Researcher: How does a binder cover exposed hydrophobic side chains when positively charged ones surround them? That is the problem at this site on the phosphocarrier protein HPr from a Geminicoccaceae bacterium.

The target sequence is: MSAATRTVRITHKVGLHARPAVALMKRAKSFESALTVRGLPDGAPVDAKSIVKVLGLKLKTGTLLEITAEGDDAQEAVAALADLVVRDFAEEPDAADG

The starting design, an 89-residue helical minibinder, is: GLKMVKRELRKSIKRVKKKGYKSLAVIAKMILEDLEADISLVEEVAEIDFDEIAAEFDPKDPAVRRVIRLLKLLTKYYKKAWKKLKANQ

Predicted complex (target, then binder):
Amino acid sequence: MSAATRTVRITHKVGLHARPAVALMKRAKSFESALTVRGLPDGAPVDAKSIVKVLGLKLKTGTLLEITAEGDDAQEAVAALADLVVRDFAEEPDAADG
Amino acid sequence: GLKMVKRELRKSIKRVKKKGYKSLAVIAKMILEDLEADISLVEEVAEIDFDEIAAEFDPKDPAVRRVIRLLKLLTKYYKKAWKKLKANQ
Repeated sequence: MSAATRTVRITHKVGLHARPAVALMKRAKSFESALTVRGLPDGAPVDAKSIVKVLGLKLKTGTLLEITAEGDDAQEAVAALADLVVRDFAEEPDAADG
Repeated sequence: GLKMVKRELRKSIKRVKKKGYKSLAVIAKMILEDLEADISLVEEVAEIDFDEIAAEFDPKDPAVRRVIRLLKLLTKYYKKAWKKLKANQ
């Protein structure tokens, strides 16, 4: 079983708000690893696959986000989530209905 | 009651999804499912600023306003139910 951790700064203009939170949660769900996130320095880790808990973090712009994964795809998972945060969620498309 | 609110919320989720508010539909569906699975999560849900969420979409659209109103009402009902469960322990 692999474990990985990565820290990134939230640069989204309104922080980890509704749309970025959904994007983060959806990407997290695509991995087998257990994934937690927390705001540094004092935030408690929460399940990144739960929209309620991710929104509950209320992380503002400039906050450091710690991403932790445990599982066979842990390295890929933290890299993907960190990349999403670094890209300011700009390239995360919603699935289109039409 | 709570049963009616859940039914109306599910209808409203489908409507906002069809109108292109896909992220809002996901948020509302997940909150409903999370609360059905674990009522204690209502303490975290009650901290969500639903009006702030609405502002990321079109807060003048009646479909968006209805989902937000139903989420607030859902939270209110689950908060009452959770309070009763804690008092009986």

Modeller: All structures and binding effects here are computed predictions, with no laboratory measurement behind them. Initially, the binder's second helix lies against target Ala18, Val22, Met25 and Ile51. Its third meets target Val52, Lys53 and Lys58, and its fourth reaches target His17 and Arg19. Each step is made on, and compared with, the baseline, meaning the best design so far.

Researcher: What does valine 5 to alanine do in the binder's first helix?

Modeller: The modelled interface deteriorates sharply. Val5 has no consistent contact with the target, so contacts don't explain this. The smaller side chain may support the binder's own fold less well.

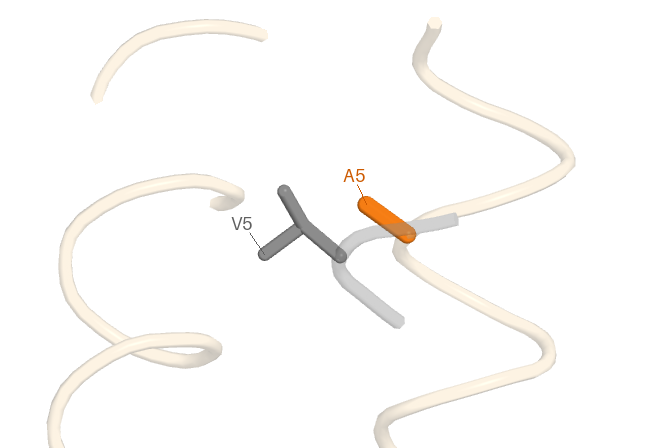
Valine 5 to alanine, with no target residue near enough to draw; close-ups show old side chains gray, new ones orange and target residues blue. Dashes in these pictures mark polar contacts in a single prediction; the text counts only contacts that most of the models share.

Researcher: And serine 23 to aspartate in the second helix, with glutamate 44 to isoleucine in the third?

Modeller: The pair is less likely to bind, by the model. Binder Ser23 hydrogen-bonds to target Asp94, and binder Glu44 rests against target Lys53. The variant has no reliable placement, and this step cannot apportion the loss.

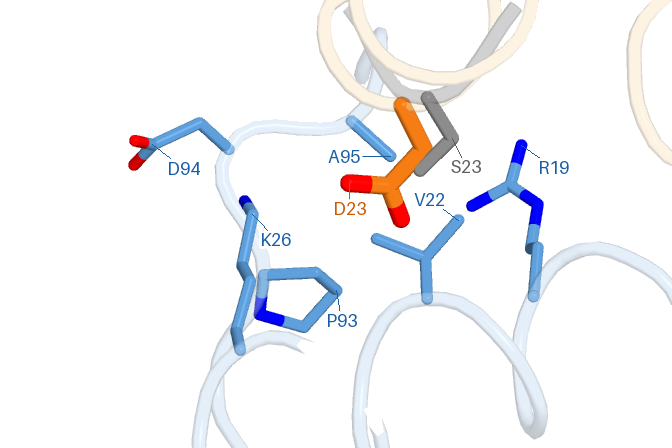
Serine 23 to aspartate, with target Arg19, Val22, Lys26 and Asp94.

Researcher: What about aspartate 34 to valine, in the second helix?

Modeller: The modelled interface deteriorates. Binder Asp34 sits against target Val52, which might seem to invite a hydrophobic partner, yet the binder's position becomes uncertain. A polar group may suit this spot, near target Ser50.

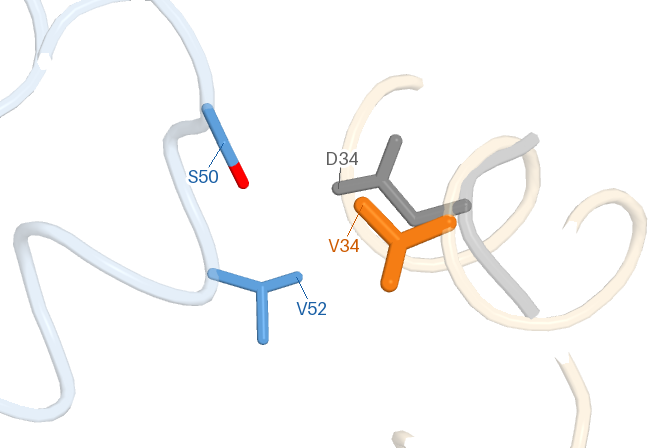
Aspartate 34 to valine, overlaid on the baseline pose, with target Ser50 and Val52.

Researcher: How does serine 23 to aspartate fare alone?

Modeller: Binding is less likely, by the model. The serine hydroxyl that bonds to target Asp94 is gone, and no clear docking emerges. Two carboxylates could repel each other here, at least in the starting arrangement.

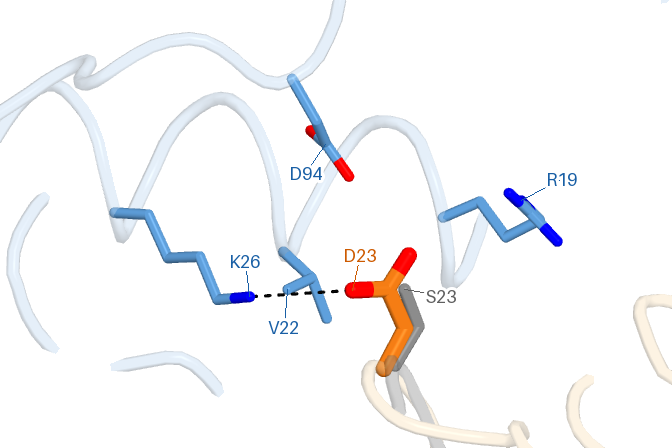
Serine 23 to aspartate, beside target Arg19, Val22, Lys26 and Asp94.

Researcher: And isoleucine 31 to lysine, also in the second helix?

Modeller: The modelled interface deteriorates greatly. Binder Ile31 only grazes target Ile51 and Val52, but with lysine the complex is no longer well defined. A charge may be costly in these hydrophobic surroundings.

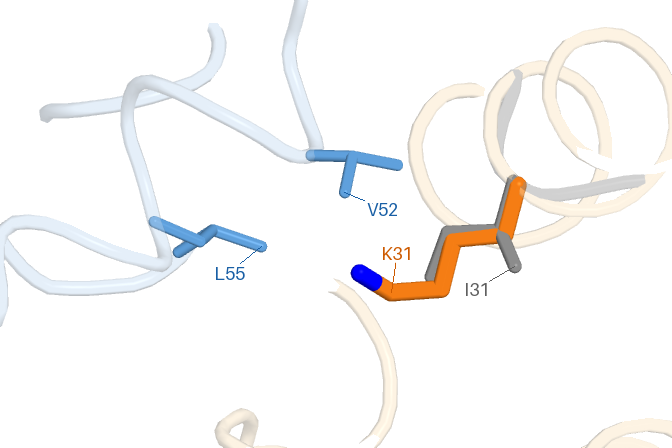
Isoleucine 31 to lysine, overlaid on the baseline pose, with target Val52 and Leu55.

Researcher: What follows from glutamate 44 to aspartate, with phenylalanine 57 to methionine in the fourth helix?

Modeller: This design is less likely to bind, by the model. Binder Glu44 and Phe57 lie against target Lys53 and Arg19, respectively. The mutations shorten the acid and remove a flat ring suited to lying along arginine, but the new contacts are too uncertain to read.

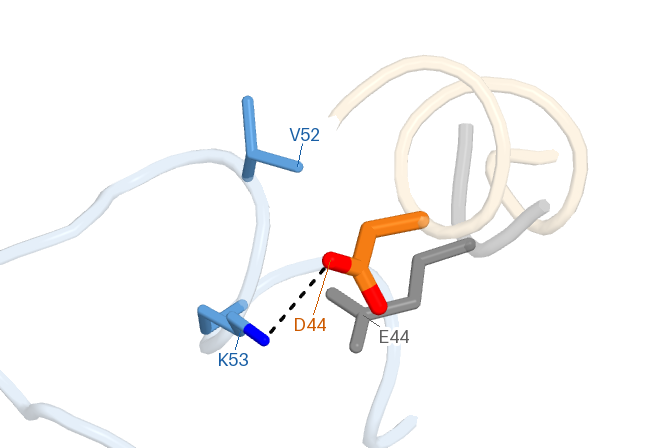
Glutamate 44 to aspartate, with target Val52 and Lys53.

Researcher: And glutamate 44 to aspartate by itself?

Modeller: The modelled interface deteriorates, and the binder again lacks a dependable position. The charge is unchanged, so glutamate's extra reach toward target Lys53 probably matters. The starting design remains the baseline.

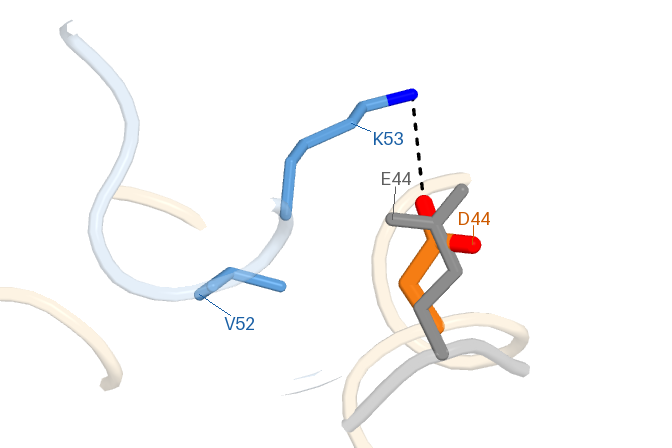
Glutamate 44 to aspartate alone, beside target Val52 and Lys53.

Researcher: What about serine 23 to aspartate with methionine 30 to glutamate, both in the second helix?

Modeller: The modelled interface improves greatly, and this becomes the baseline. Like the methionine, binder Glu30 lies against target Met25 and Ile51, but it adds a salt bridge to target Lys29. Its carbon stem covers hydrophobic surface while its tip meets a charge. Binder Asp23 now touches target Val22, without serine's bond to target Asp94. Since Asp23 alone is unfavorable, Glu30 appears to drive the gain, though it is never assessed without Asp23.

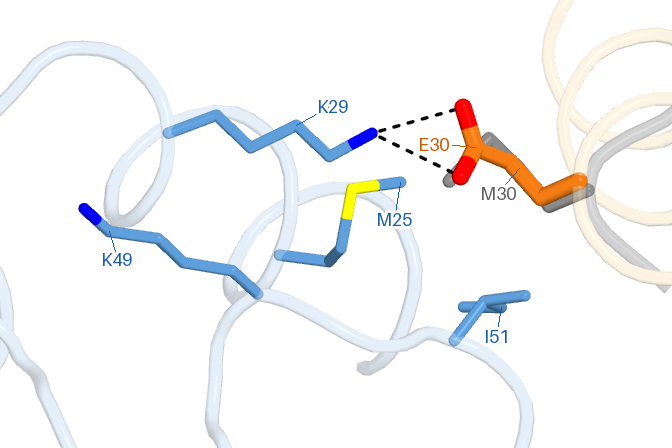
Methionine 30 to glutamate, with target Met25, Lys29, Lys49 and Ile51.

Researcher: How does isoleucine 48 to phenylalanine do, in the loop after the third helix?

Modeller: It makes binding far less likely, by the model. Binder Ile48 contacts target Leu55; the ring keeps that contact and adds target Val52, while binder Glu52 gains contact with target His17. These additions don't explain the loss.

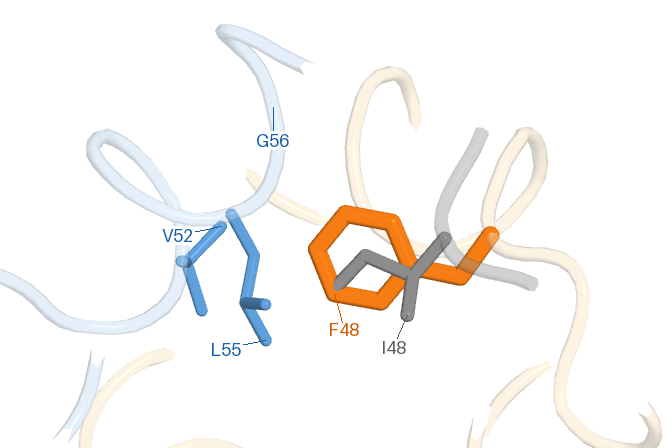
Isoleucine 48 to phenylalanine, with target Val52, Leu55 and Gly56.

Researcher: And glutamate 47 to aspartate in the third helix, with glutamate 56 to lysine in the fourth?

Modeller: The modelled interface deteriorates severely. Binder Glu56 hydrogen-bonds to target His17 and the backbone of Ala18 and Arg19, whereas lysine merely leans on that histidine. Backbone NH groups at the start of a helix welcome a carboxylate, so that loss is the likelier cause. Binder position 47 goes from brushing target Lys58 to a backbone hydrogen bond with it, but neither mutation is isolated.

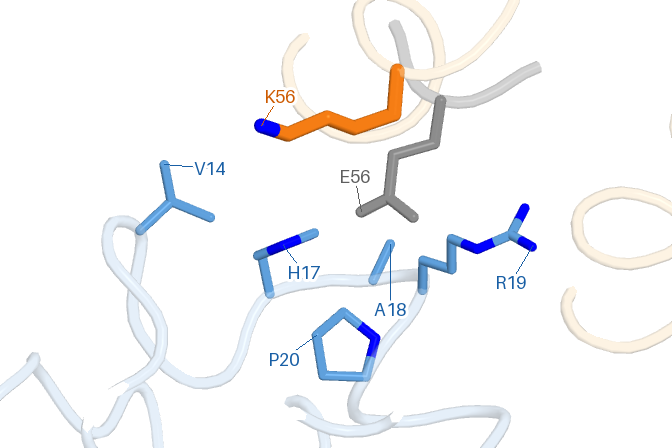
Glutamate 56 to lysine, with target His17, Ala18 and Arg19.

Researcher: What does aspartate 34 to glutamate do?

Modeller: The design is more likely to bind, by the model, and becomes the baseline. Binder Glu34 keeps aspartate's contact with target Val52, settles against target Ser50, and hydrogen-bonds to both that serine and the backbone of target Ile51. One extra methylene apparently brings the same charge within reach of these partners.

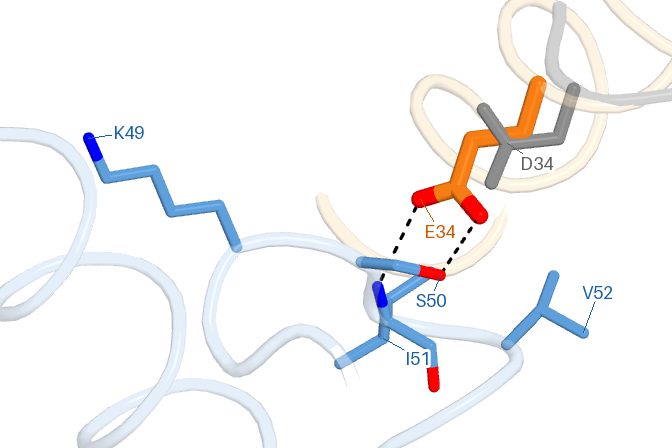
Aspartate 34 to glutamate, with target Ser50, Ile51 and Val52.

Researcher: And glutamate 30 to lysine, with leucine 41 to alanine in the third helix?

Modeller: The modelled interface deteriorates steeply, leaving no trustworthy arrangement. Lysine replaces the acid paired with target Lys29, plausibly turning attraction into repulsion. Binder Leu41 only skims target Val52 and Lys53, but shrinking it may contribute too.

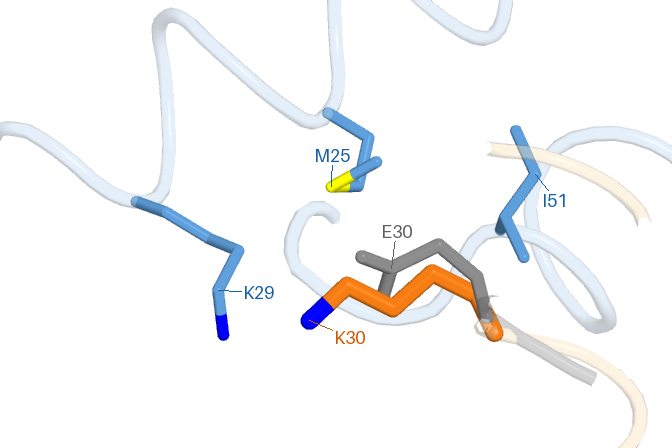
Glutamate 30 to lysine, with target Met25, Lys29 and Ile51.

Researcher: What does isoleucine 48 to phenylalanine do on the current baseline?

Modeller: The modelled interface is about as good as before, so the baseline stays. Binder Ile48 now scarcely reaches target Leu55, while the ring lies against both that leucine and target Val52. The same mutation is very costly alongside binder Asp34, so its effect seems to depend on context. In neither case does added bulk help.

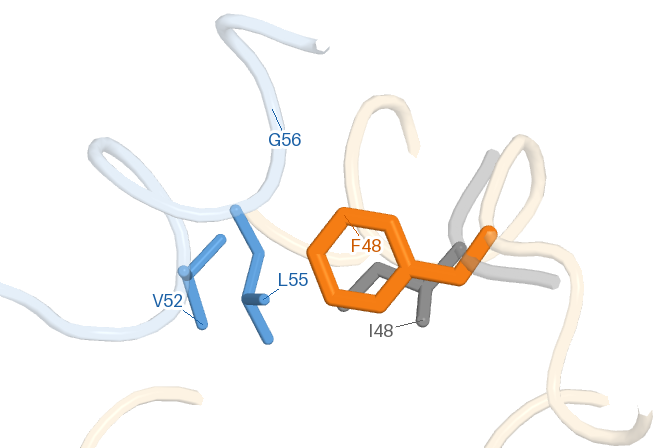
Isoleucine 48 to phenylalanine, beside target Val52, Leu55 and Gly56.

Researcher: How about glutamate 44 to proline with phenylalanine 57 to valine?

Modeller: By the model, binding becomes much less likely. Binder Glu44 has a salt bridge to target Lys53 in this baseline; proline touches target Val52 instead and may distort its own helix. Binder Val57 loses the ring's contact with target Arg19, and the backbone of binder Glu56 loses its hydrogen bond to that arginine. Either mutation could be responsible.

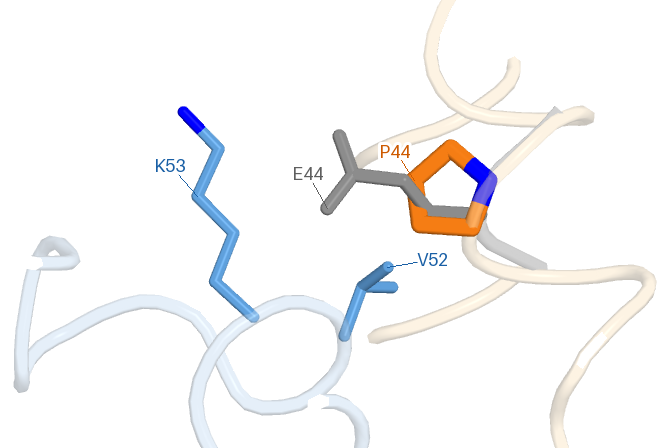
Glutamate 44 to proline, with target Val52 and Lys53.

Researcher: And glutamate 34 to arginine?

Modeller: The modelled interface deteriorates heavily, and the binder cannot be placed with confidence. Arginine is bulky, positive and a hydrogen-bond donor, so it probably cannot replace an acceptor facing target Ser50 and the Ile51 backbone.

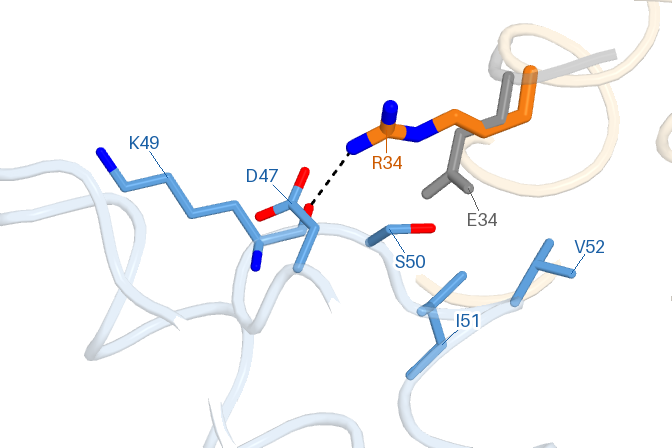
Glutamate 34 to arginine, with target Lys49, Ser50, Ile51 and Val52.

Researcher: What about isoleucine 39 to proline in the third helix, with lysine 60 to glutamate in a loop?

Modeller: The modelled interface is essentially unchanged, and neither mutation is kept. Neither binder position has a lasting target contact before or after, which may explain the tolerance.

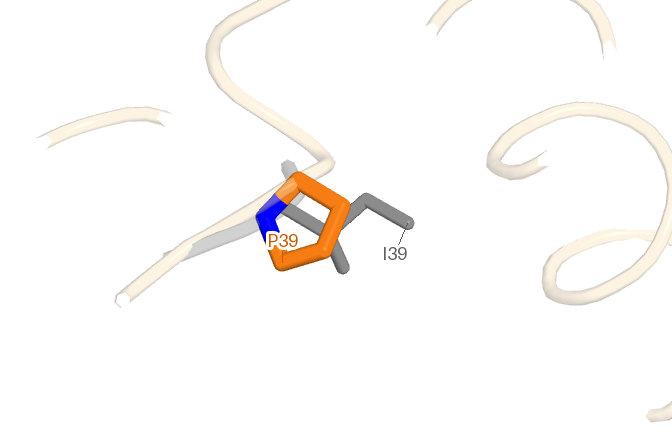
Isoleucine 39 to proline, with no target residue near enough to draw.

Researcher: Which design is best overall?

Modeller: The one carrying serine 23 to aspartate, methionine 30 to glutamate and aspartate 34 to glutamate. It is far more likely to bind than the start, by the model, and its interface is confidently predicted.

Its sequence is: GLKMVKRELRKSIKRVKKKGYKDLAVIAKEILEELEADISLVEEVAEIDFDEIAAEFDPKDPAVRRVIRLLKLLTKYYKKAWKKLKANQ

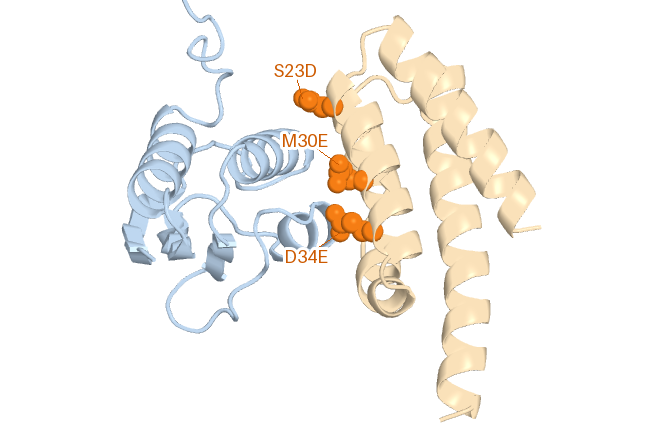
The final complex, with the target pale blue, the binder pale orange and side chains that differ from the start as orange spheres.

Researcher: So what does this target want from a binder?

Modeller: The predictions favor hydrophobic contacts bordered by well-placed acids. Binder Val26, Ile27 and Ile53 together cover target Ala18 and Val22, binder Val45 meets target Val52, and binder Phe57 lies against target Arg19.

Around these, they favor glutamate at binder positions 30 and 44, pairing with target Lys29 and Lys53. They also favor it at 34, bonding to target Ser50 and the Ile51 backbone, and at 56, bonding to target His17 and the backbone just beyond. Binder Asp23 ends up paired with target Arg19, but is unfavorable when introduced alone.

Length matters as well as charge, since glutamate outperforms aspartate at both 34 and 44. The predictions argue against valine or arginine at binder position 34, lysine at 31, alanine at 5 and phenylalanine at 48. With less certainty, because those mutations come in pairs, they also disfavor lysine at 30 or 56, proline at 44 and losing the ring at 57.